# Designing a nanobody against a GIY-YIG endonuclease

The surface this nanobody covers is mostly helical, with an adjoining loop, and mixes acidic side chains with a few basic and hydrophobic ones. It belongs to a GIY-YIG endonuclease from Caudoviricetes, the tailed phages.

Target sequence, possibly a single domain: MSLGPTQAHERIDELGLLDASRNPGTYALQVAAPDGVEAVQRQYLTAKGHPLDDGMAERLAACDTVLYVGRSGDVYDRIMDHVDGEVRRASLLEAFDPVDVRGVWPDDDNTDVAERRRAQALAGPATAVWSDGTVF

Starting nanobody: DVQLQASGGGSVQAGGSLRLSCVASQNLSRFNVVGWYRQVPGSQRERVALIVIDPIPYAGSVEGRFTISRDNAKNSIYLQMNNLKPEDSAVYYCRAGDGDTYWGQGTQVTVSS

The two are predicted to dock like this:
């Protein structure tokens, strides 16, 4: 169920972005979150050793889709870090497995501002977006 | 079952080069993923270089000093390490597979200042 390097590579290829993703930009991964606030909190606490903010946990639990948005100087390589399966994951991905590559934006800058704008643009009533410790 | 045998480690002065090799006991070409990882005792394992499916577009890693390659005809995976630094000292492990993952036994690299 967890996305691996082969599947992530193939998904980026399906998007037509293998070459373009070797540049700076932003990206979005879909992550698996359990149903219910209590399950979200339990899973996060188990992985991270401290609780998630209650409002964030409620948001993550309420949405059909949960995305992780990040940025890098080499987006392809950064996605491979996240989906490697044999090295330790970071941030939200320690708690919730990546399951799809939902987008790559090589025209976005590799900055906190661009990442935040991308996260805000993807967020919606049914879509929660994690970016740099904030949930939109 | 696939067995991977890593070799080519050793001691070298900073600025030097080493070439690591990893030989698979059977058909390496069946694996989409090959890679090299390193670990210092007491620390987390870290990815050094990875090839997924096609060795092109990925040819370099670690500040551009290391290059992974594979030769399916020889069932071998290589890591060319240039301009070595003391912080590169570690046990290096080769990997083949994704999901069903196979590991070499490790080869020690020691870089002295």
């Amino acid at each position: 169920m967890s996305l691996g390097p082969t599947q992530a590579h193939e998904r980026i290829d399906e998007l037509g972005l293998l070459d373009a993703s070797r540049n700076p930009g932003t990206y979005a991964l879909q992550v698996a979150a359990p149903d219910g606030v209590e399950a979200v909190q339990r899973q996060y606490l188990t992985a991270k050793g401290h609780p998630l903010d209650d409002g964030m946990a409620e948001r993550l639990a309420a949405c059909d889709t949960v995305l992780y948005v990040g940025r890098s100087g080499d987006v392809y390589d950064r996605i491979m870090d996240h989906v490697d399966g044999e090295v330790r994951r970071a941030s939200l991905l320690e708690a919730f497995d990546p399951v799809d590559v939902r987008g790559v934006w090589p025209d976005d800058d590799n900055t906190d501002v661009a990442e935040r704008r991308r996260a805000q643009a993807l967020a919606g009533p049914a879509t929660a977006v994690w970016s740099d410790g904030t949930v939109f | 079952d696939v067995q991977l045998q890593a070799s080519g480690g050793g001691s070298v002065q900073a600025g030097g080069s080493l070439r690591l090799s990893c030989v698979a006991s059977q058909n390496l070409s069946r694996f989409n993923v090959v890679g090299w990882y390193r670990q210092v005792p007491g620390s987390q394992r870290e990815r050094v270089a990875l090839i997924v499916i096609d060795p092109i577009p990925y040819a370099g890693s670690v500040e551009g000093r290391f290059t992974i390659s594979r030769d399916n005809a020889k069932n071998s995976i290589y890591l060319q390490m240039n301009n070595l630094k003391p912080e590169d000292s570690a046990v290096y492990y080769c990997r083949a597979g994704d999901g069903d993952t196979y590991w070499g036994q490790g080869t020690q690299v020691t870089v002295s200042s």

Numbering is sequential along each chain rather than by an antibody scheme. All structures and binding effects here are computed, not measured. Each mutant is built on the current lead, initially the starting nanobody, and compared with it.

## 1. Tyrosine in place of Leu50

Leu50, in the binder's CDR2, only grazes the target's Pro5 and Met80. The predicted effect on binding is strongly unfavorable. No reliable binding pose emerges, perhaps because the aromatic ring needs more room than this spot offers.

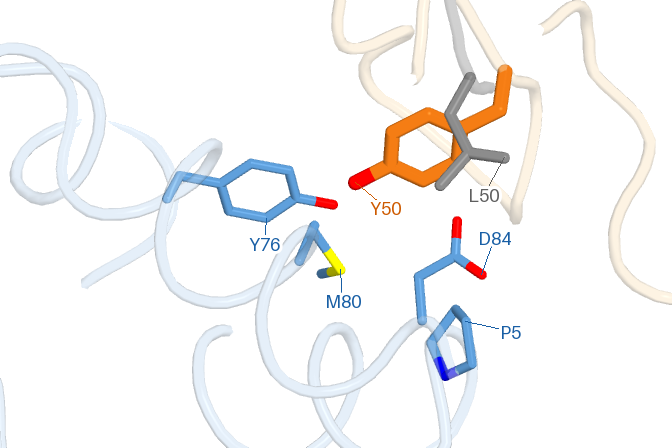
Tyrosine (orange) in place of Leu50 (gray), with target Pro5, Tyr76, Met80 and Asp84 (blue). Dashes in these pictures mark polar contacts in a single prediction; the description keeps to bonds found in a majority of the models.

## 2. Aspartate in place of Arg95

Arg95, in CDR3, forms a salt bridge with the target's Asp84 and hydrogen-bonds to its backbone. The mutant's predicted affinity falls far below the current lead's. Its placement is uncertain, but facing one carboxylate with another plausibly turns attraction into repulsion.

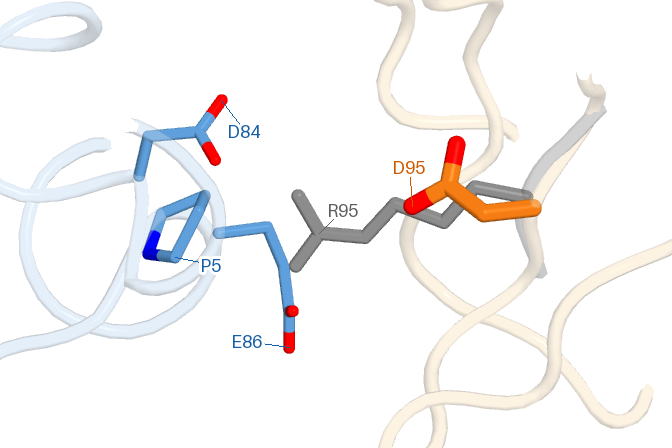
Aspartate in place of Arg95, overlaid on the earlier pose, with target Asp84 and Glu86.

## 3. Glutamate in place of Pro57

Pro57, in CDR2, hydrogen-bonds through its backbone to the target's Arg22. This mutant is probably a much weaker binder than the current lead. It has no dependable pose; a negative charge may be unwelcome near the target's Asp77 and Asp81.

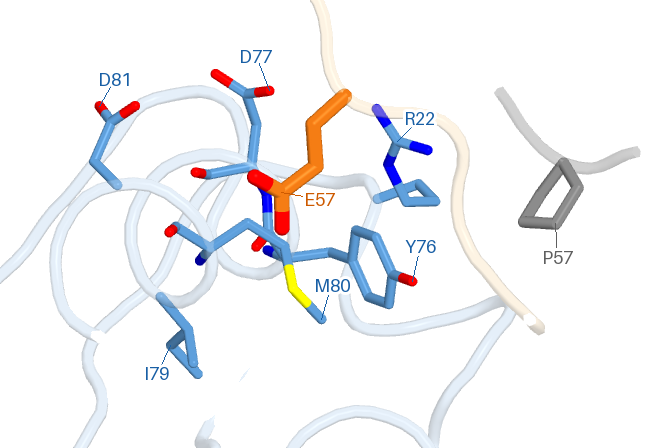
Glutamate in place of Pro57, overlaid on the earlier pose, with target Arg22, Asp77, Met80 and Asp81.

## 4. Asparagine in place of Arg95

A neutral amide replaces the arginine paired with the target's Asp84. The mutant performs far worse in the calculation, with no convincing pose. Asparagine brings no repulsion, so losing arginine's charge and reach seems damaging enough.

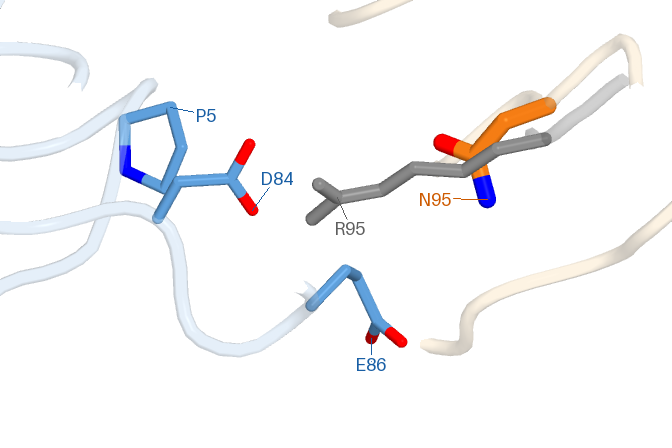
Asparagine in place of Arg95, with target Asp84 and Glu86.

## 5. Serine in place of Val52, lysine in place of Arg95

Val52, in CDR2, rests against the target's Pro5 and His9, while Arg95 holds Asp84. The computed effect is heavily unfavorable, and the pose is unresolved. Serine gives up hydrophobic surface, and lysine keeps the charge without arginine's hydrogen-bonding geometry. Either could be responsible.

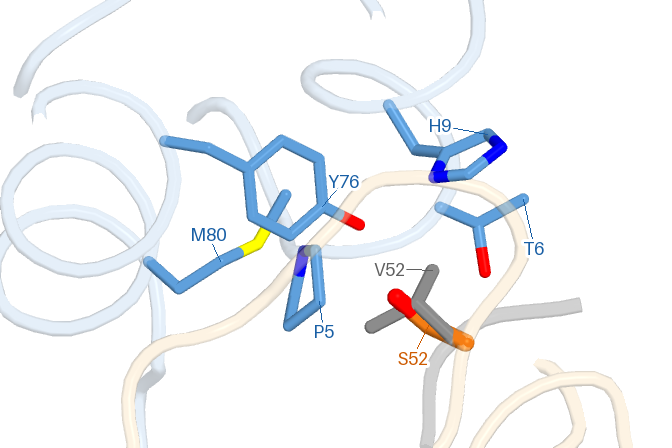
Serine in place of Val52, overlaid on the earlier pose, with target Pro5, His9 and Met80.

## 6. Alanine in place of Asp98

Asp98, in CDR3, lies against the target's Pro5 and hydrogen-bonds to both the side chain and backbone of Thr6. Predicted affinity trails the current lead's by a wide margin. Alanine makes no lasting contact, and the binder's Asn32 also loses Thr6. The carboxylate likely anchors the start of this target helix, where backbone NH groups are exposed.

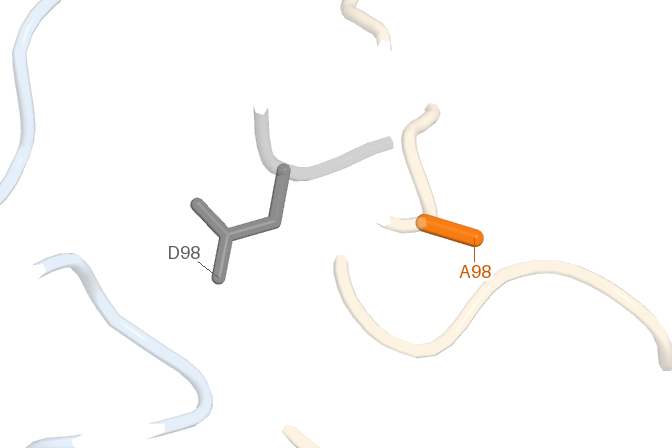
Alanine in place of Asp98, with the old binder overlaid on the new pose and no target residue near enough to draw.

## 7. Tryptophan in place of Pro57, arginine in place of Thr101

Pro57 bonds to the target's Arg22, and Thr101, in CDR3, touches and hydrogen-bonds to the target's Glu86. The mutant is expected to bind much more weakly. No credible pose is found; both newcomers are bulky, but their effects cannot be separated.

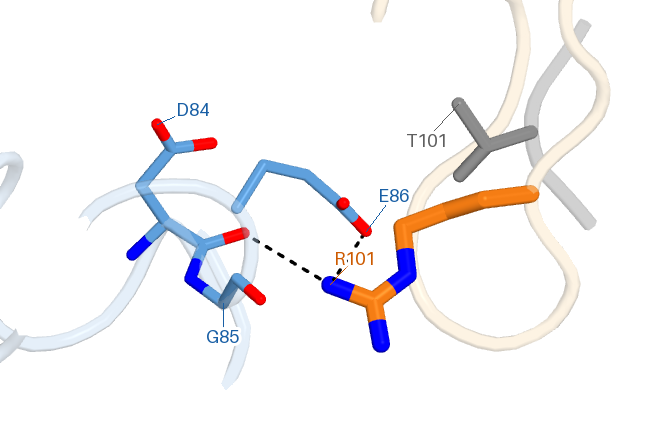
Arginine in place of Thr101, with target Asp84, Gly85 and Glu86.

## 8. Histidine in place of Arg95, glutamate in place of Asp98

These CDR3 residues grip the target's Asp84 and Thr6, respectively. In the prediction, the mutant fares far worse than the current lead and lacks a trustworthy pose. Short, mostly neutral histidine is the likelier culprit, given the earlier results at 95, though it is not tested alone.

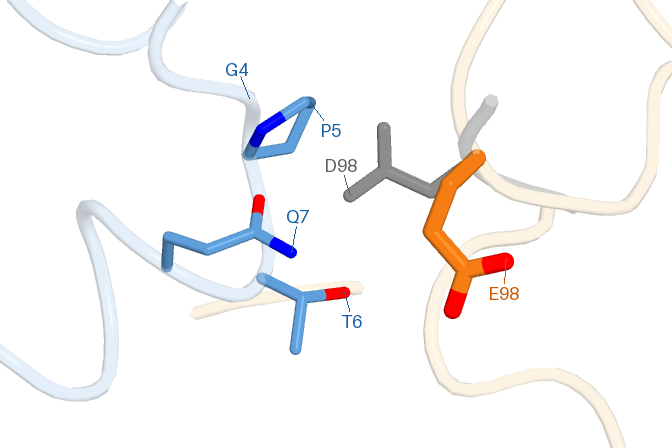
Glutamate in place of Asp98, overlaid on the earlier pose, with target Pro5 and Thr6.

## 9. Lysine in place of Ile53

Ile53, in CDR2, leans on the target's His9. The predicted effect is favorable, and this mutant becomes the current lead. Lysine keeps that contact and adds a salt bridge to the target's Glu10, while the binder's Tyr37 and Arg95 settle against Glu86. A long, polar side chain may suit this site, though the gain need not come from the bridge.

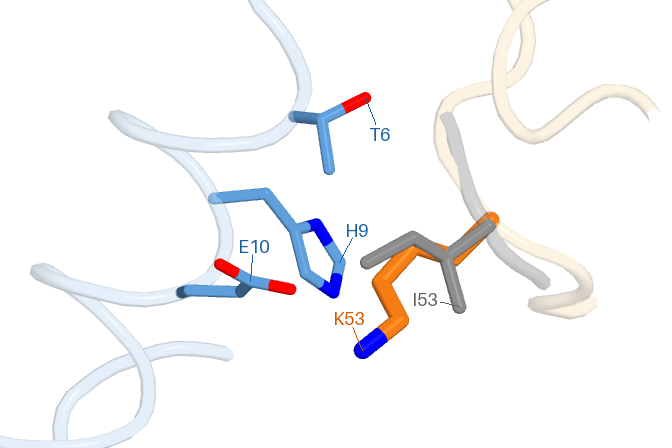
Lysine in place of Ile53, with target His9 and Glu10.

## 10. Proline in place of Asn32, serine in place of Thr101

Asn32, in CDR1, contacts the target's Thr6, and Thr101 bonds to the target's Glu86. Computed affinity drops below the current lead's. Both replacements merely brush their partners, and the hydrogen bond from 101 disappears. Either loosened contact could explain the decline.

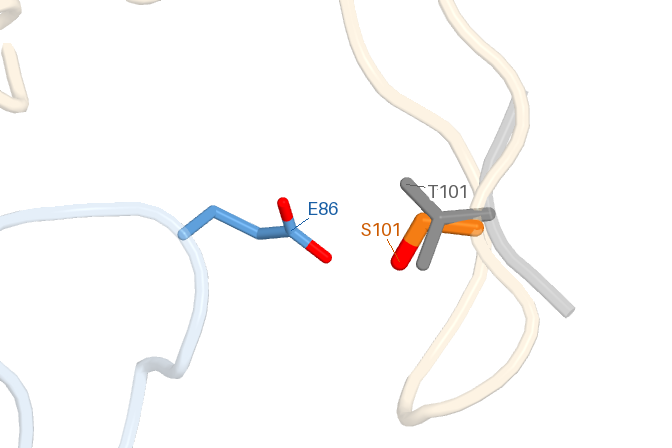
Serine in place of Thr101, with target Glu86.

## 11. Threonine in place of Pro55, glutamate in place of Asp98

Pro55, in CDR2, has no persistent target contact, while Asp98 bonds to the target's Thr6. This mutant is probably the stronger binder and becomes the current lead. Thr55 reaches the target's Tyr76, and Glu98 keeps the hydrogen bonds while nestling against Pro5 and Thr6; the binder's Tyr37 leaves Glu86. The added packing may help, but neither substitution can take sole credit.

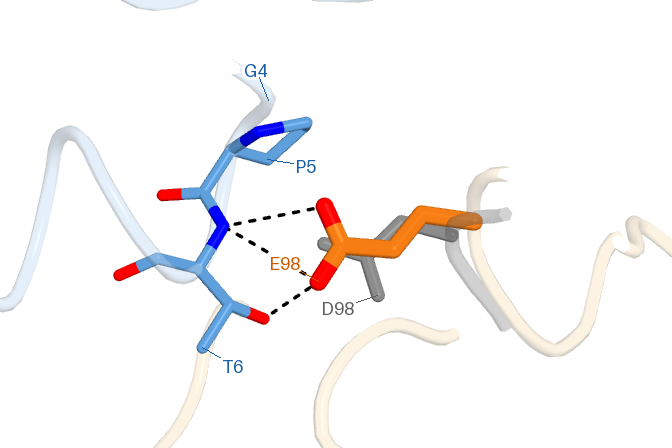
Glutamate in place of Asp98, with target Gly4, Pro5 and Thr6.

## 12. Glutamate in place of Thr101

Thr101 offers a hydroxyl to the target's Glu86. The mutant performs worse than the current lead in the calculation. Two negative charges now sit close together and presumably repel. The binder's Arg95 also loses its bond to the Asp84 backbone, although Tyr37 regains Glu86.

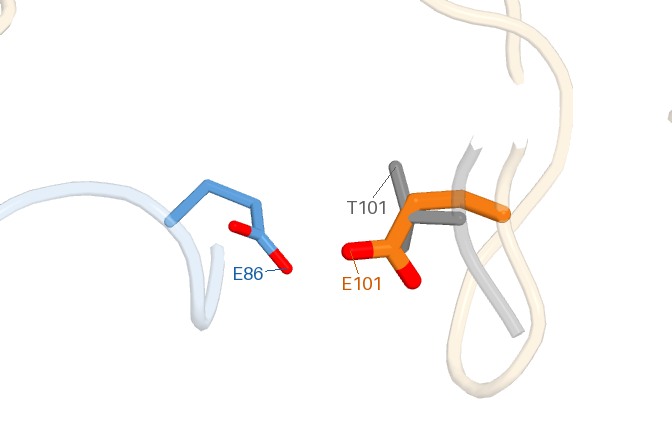
Glutamate in place of Thr101, with target Glu86.

## 13. Glutamate in place of Lys53

Lys53 lies along the target's His9 and pairs with Glu10. The predicted effect is roughly neutral, so lysine stays. Glutamate retains the His9 contact while bringing a like charge near Glu10. Tolerance of this reversal suggests that the salt bridge contributes little.

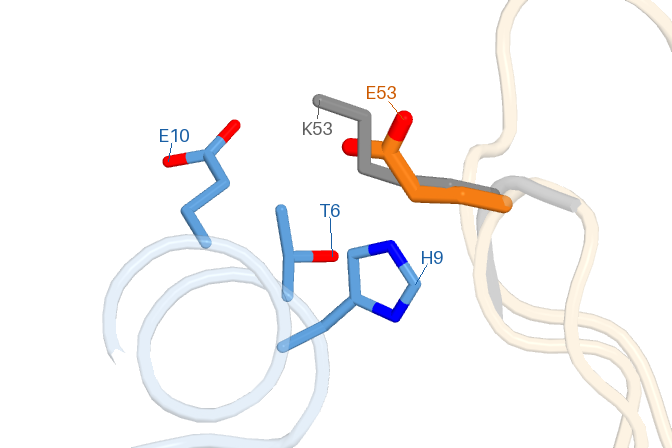
Glutamate in place of Lys53, with target His9 and Glu10.

## 14. Lysine in place of Glu98

Glu98 covers the target's Pro5 and hydrogen-bonds to Thr6. Expected affinity falls far short of the current lead's. Lysine finds no stable contact, and the binder's Arg95 loses Glu86 and the Asp84 backbone, though Tyr37 touches Glu86 again. An ammonium group cannot accept hydrogen bonds, which is probably what this helix end requires.

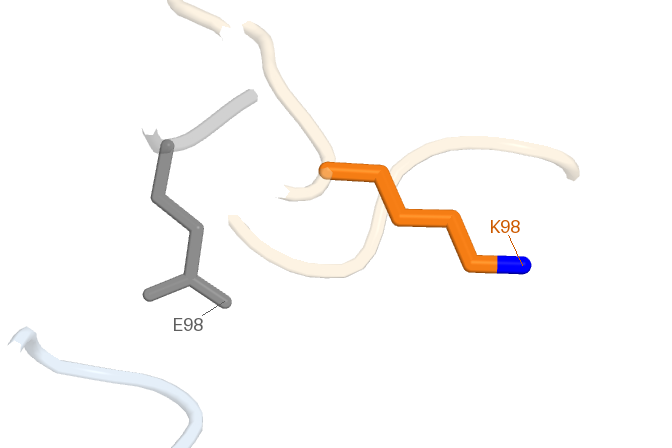
Lysine in place of Glu98, with the old binder overlaid on the new pose and no target residue near enough to draw.

## 15. Alanine in place of Arg95

In the current lead, Arg95 holds the target's Asp84 and also touches Glu86. The mutant is predicted to be a far weaker binder, with no well-defined pose. The substitutions gained elsewhere apparently cannot compensate for losing this anchor.

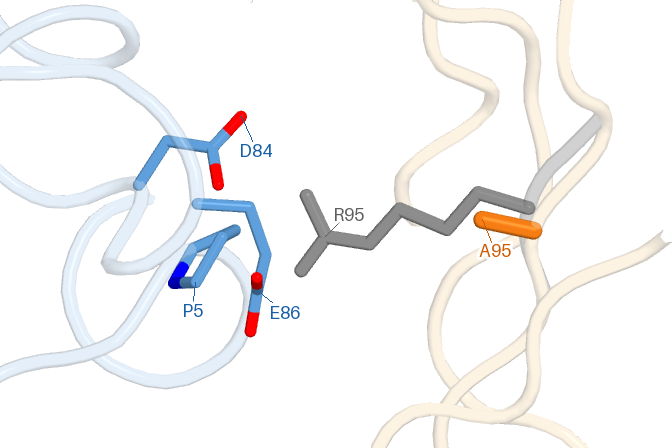
Alanine in place of Arg95, with target Asp84 and Glu86.

## 16. Isoleucine in place of Pro57

Pro57 now sits against the target's Tyr76, Asp77 and Met80. The mutant outperforms the current lead in the prediction and takes its place. Isoleucine touches the same residues, while the binder's framework Arg47 gains a bond to the Met80 backbone and a salt bridge with Asp84. A branched hydrophobic side chain may fit this patch better, helping its neighbors seat.

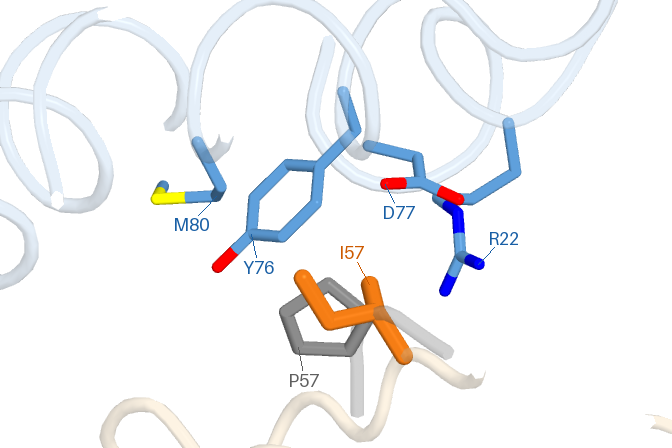
Isoleucine in place of Pro57, with target Tyr76, Asp77 and Met80.

## 17. Glutamate in place of Thr55

Thr55 rests on the target's Tyr76. The computed effect is about nil, so threonine stays. Glutamate keeps Tyr76, reaches the target's His9 and forms a salt bridge with Arg22, but also approaches the acidic Asp19. Attraction and repulsion may cancel.

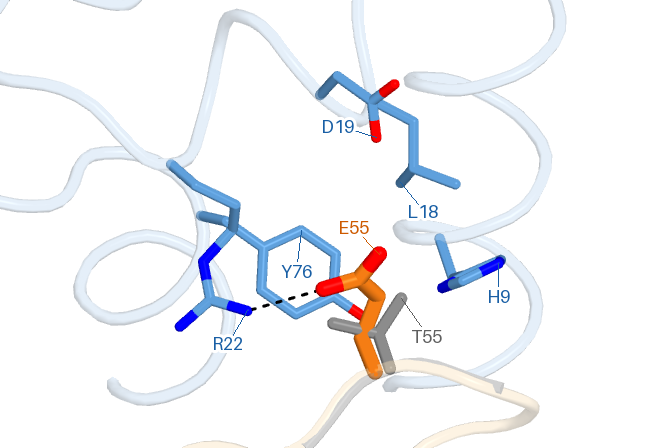
Glutamate in place of Thr55, with target His9, Asp19, Arg22 and Tyr76.

## What this surface asks of a binder

The best design is mutant 16, carrying Lys53, Thr55, Ile57 and Glu98. It is predicted to bind far better than the starting nanobody, with a confidently modelled interface.

Final sequence: DVQLQASGGGSVQAGGSLRLSCVASQNLSRFNVVGWYRQVPGSQRERVALIVKDTIIYAGSVEGRFTISRDNAKNSIYLQMNNLKPEDSAVYYCRAGEGDTYWGQGTQVTVSS

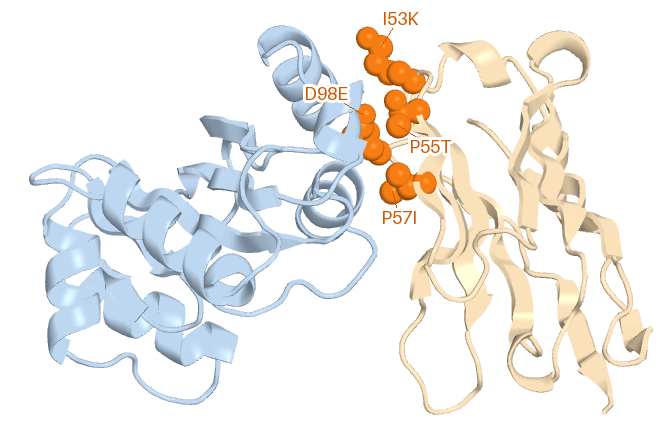
The final complex, with the target pale blue, the binder pale orange and side chains that differ from the start as orange spheres.

The predictions favor two CDR3 anchors: arginine at 95 for the target's Asp84, and a carboxylate at 98 for the target's Thr6. Threonine at 101 suits the target's Glu86. The framework's Tyr37, Arg47 and Trp103 also engage the acidic stretch from Asp77 to Glu86, though their importance is untested.

In CDR2, the predictions favor isoleucine at 57 against the target's Tyr76 and Met80, and retaining Leu50 and Val52, the latter never varied alone. Positions 53 and 55 are more forgiving: the side chains that do well touch the target's His9 and Tyr76, respectively, and salt bridges there bring no clear benefit of their own.

They disfavor replacing Arg95, putting alanine or lysine at 98, crowding 50 with tyrosine, and placing glutamate at 57 or 101, beside the target's own carboxylates.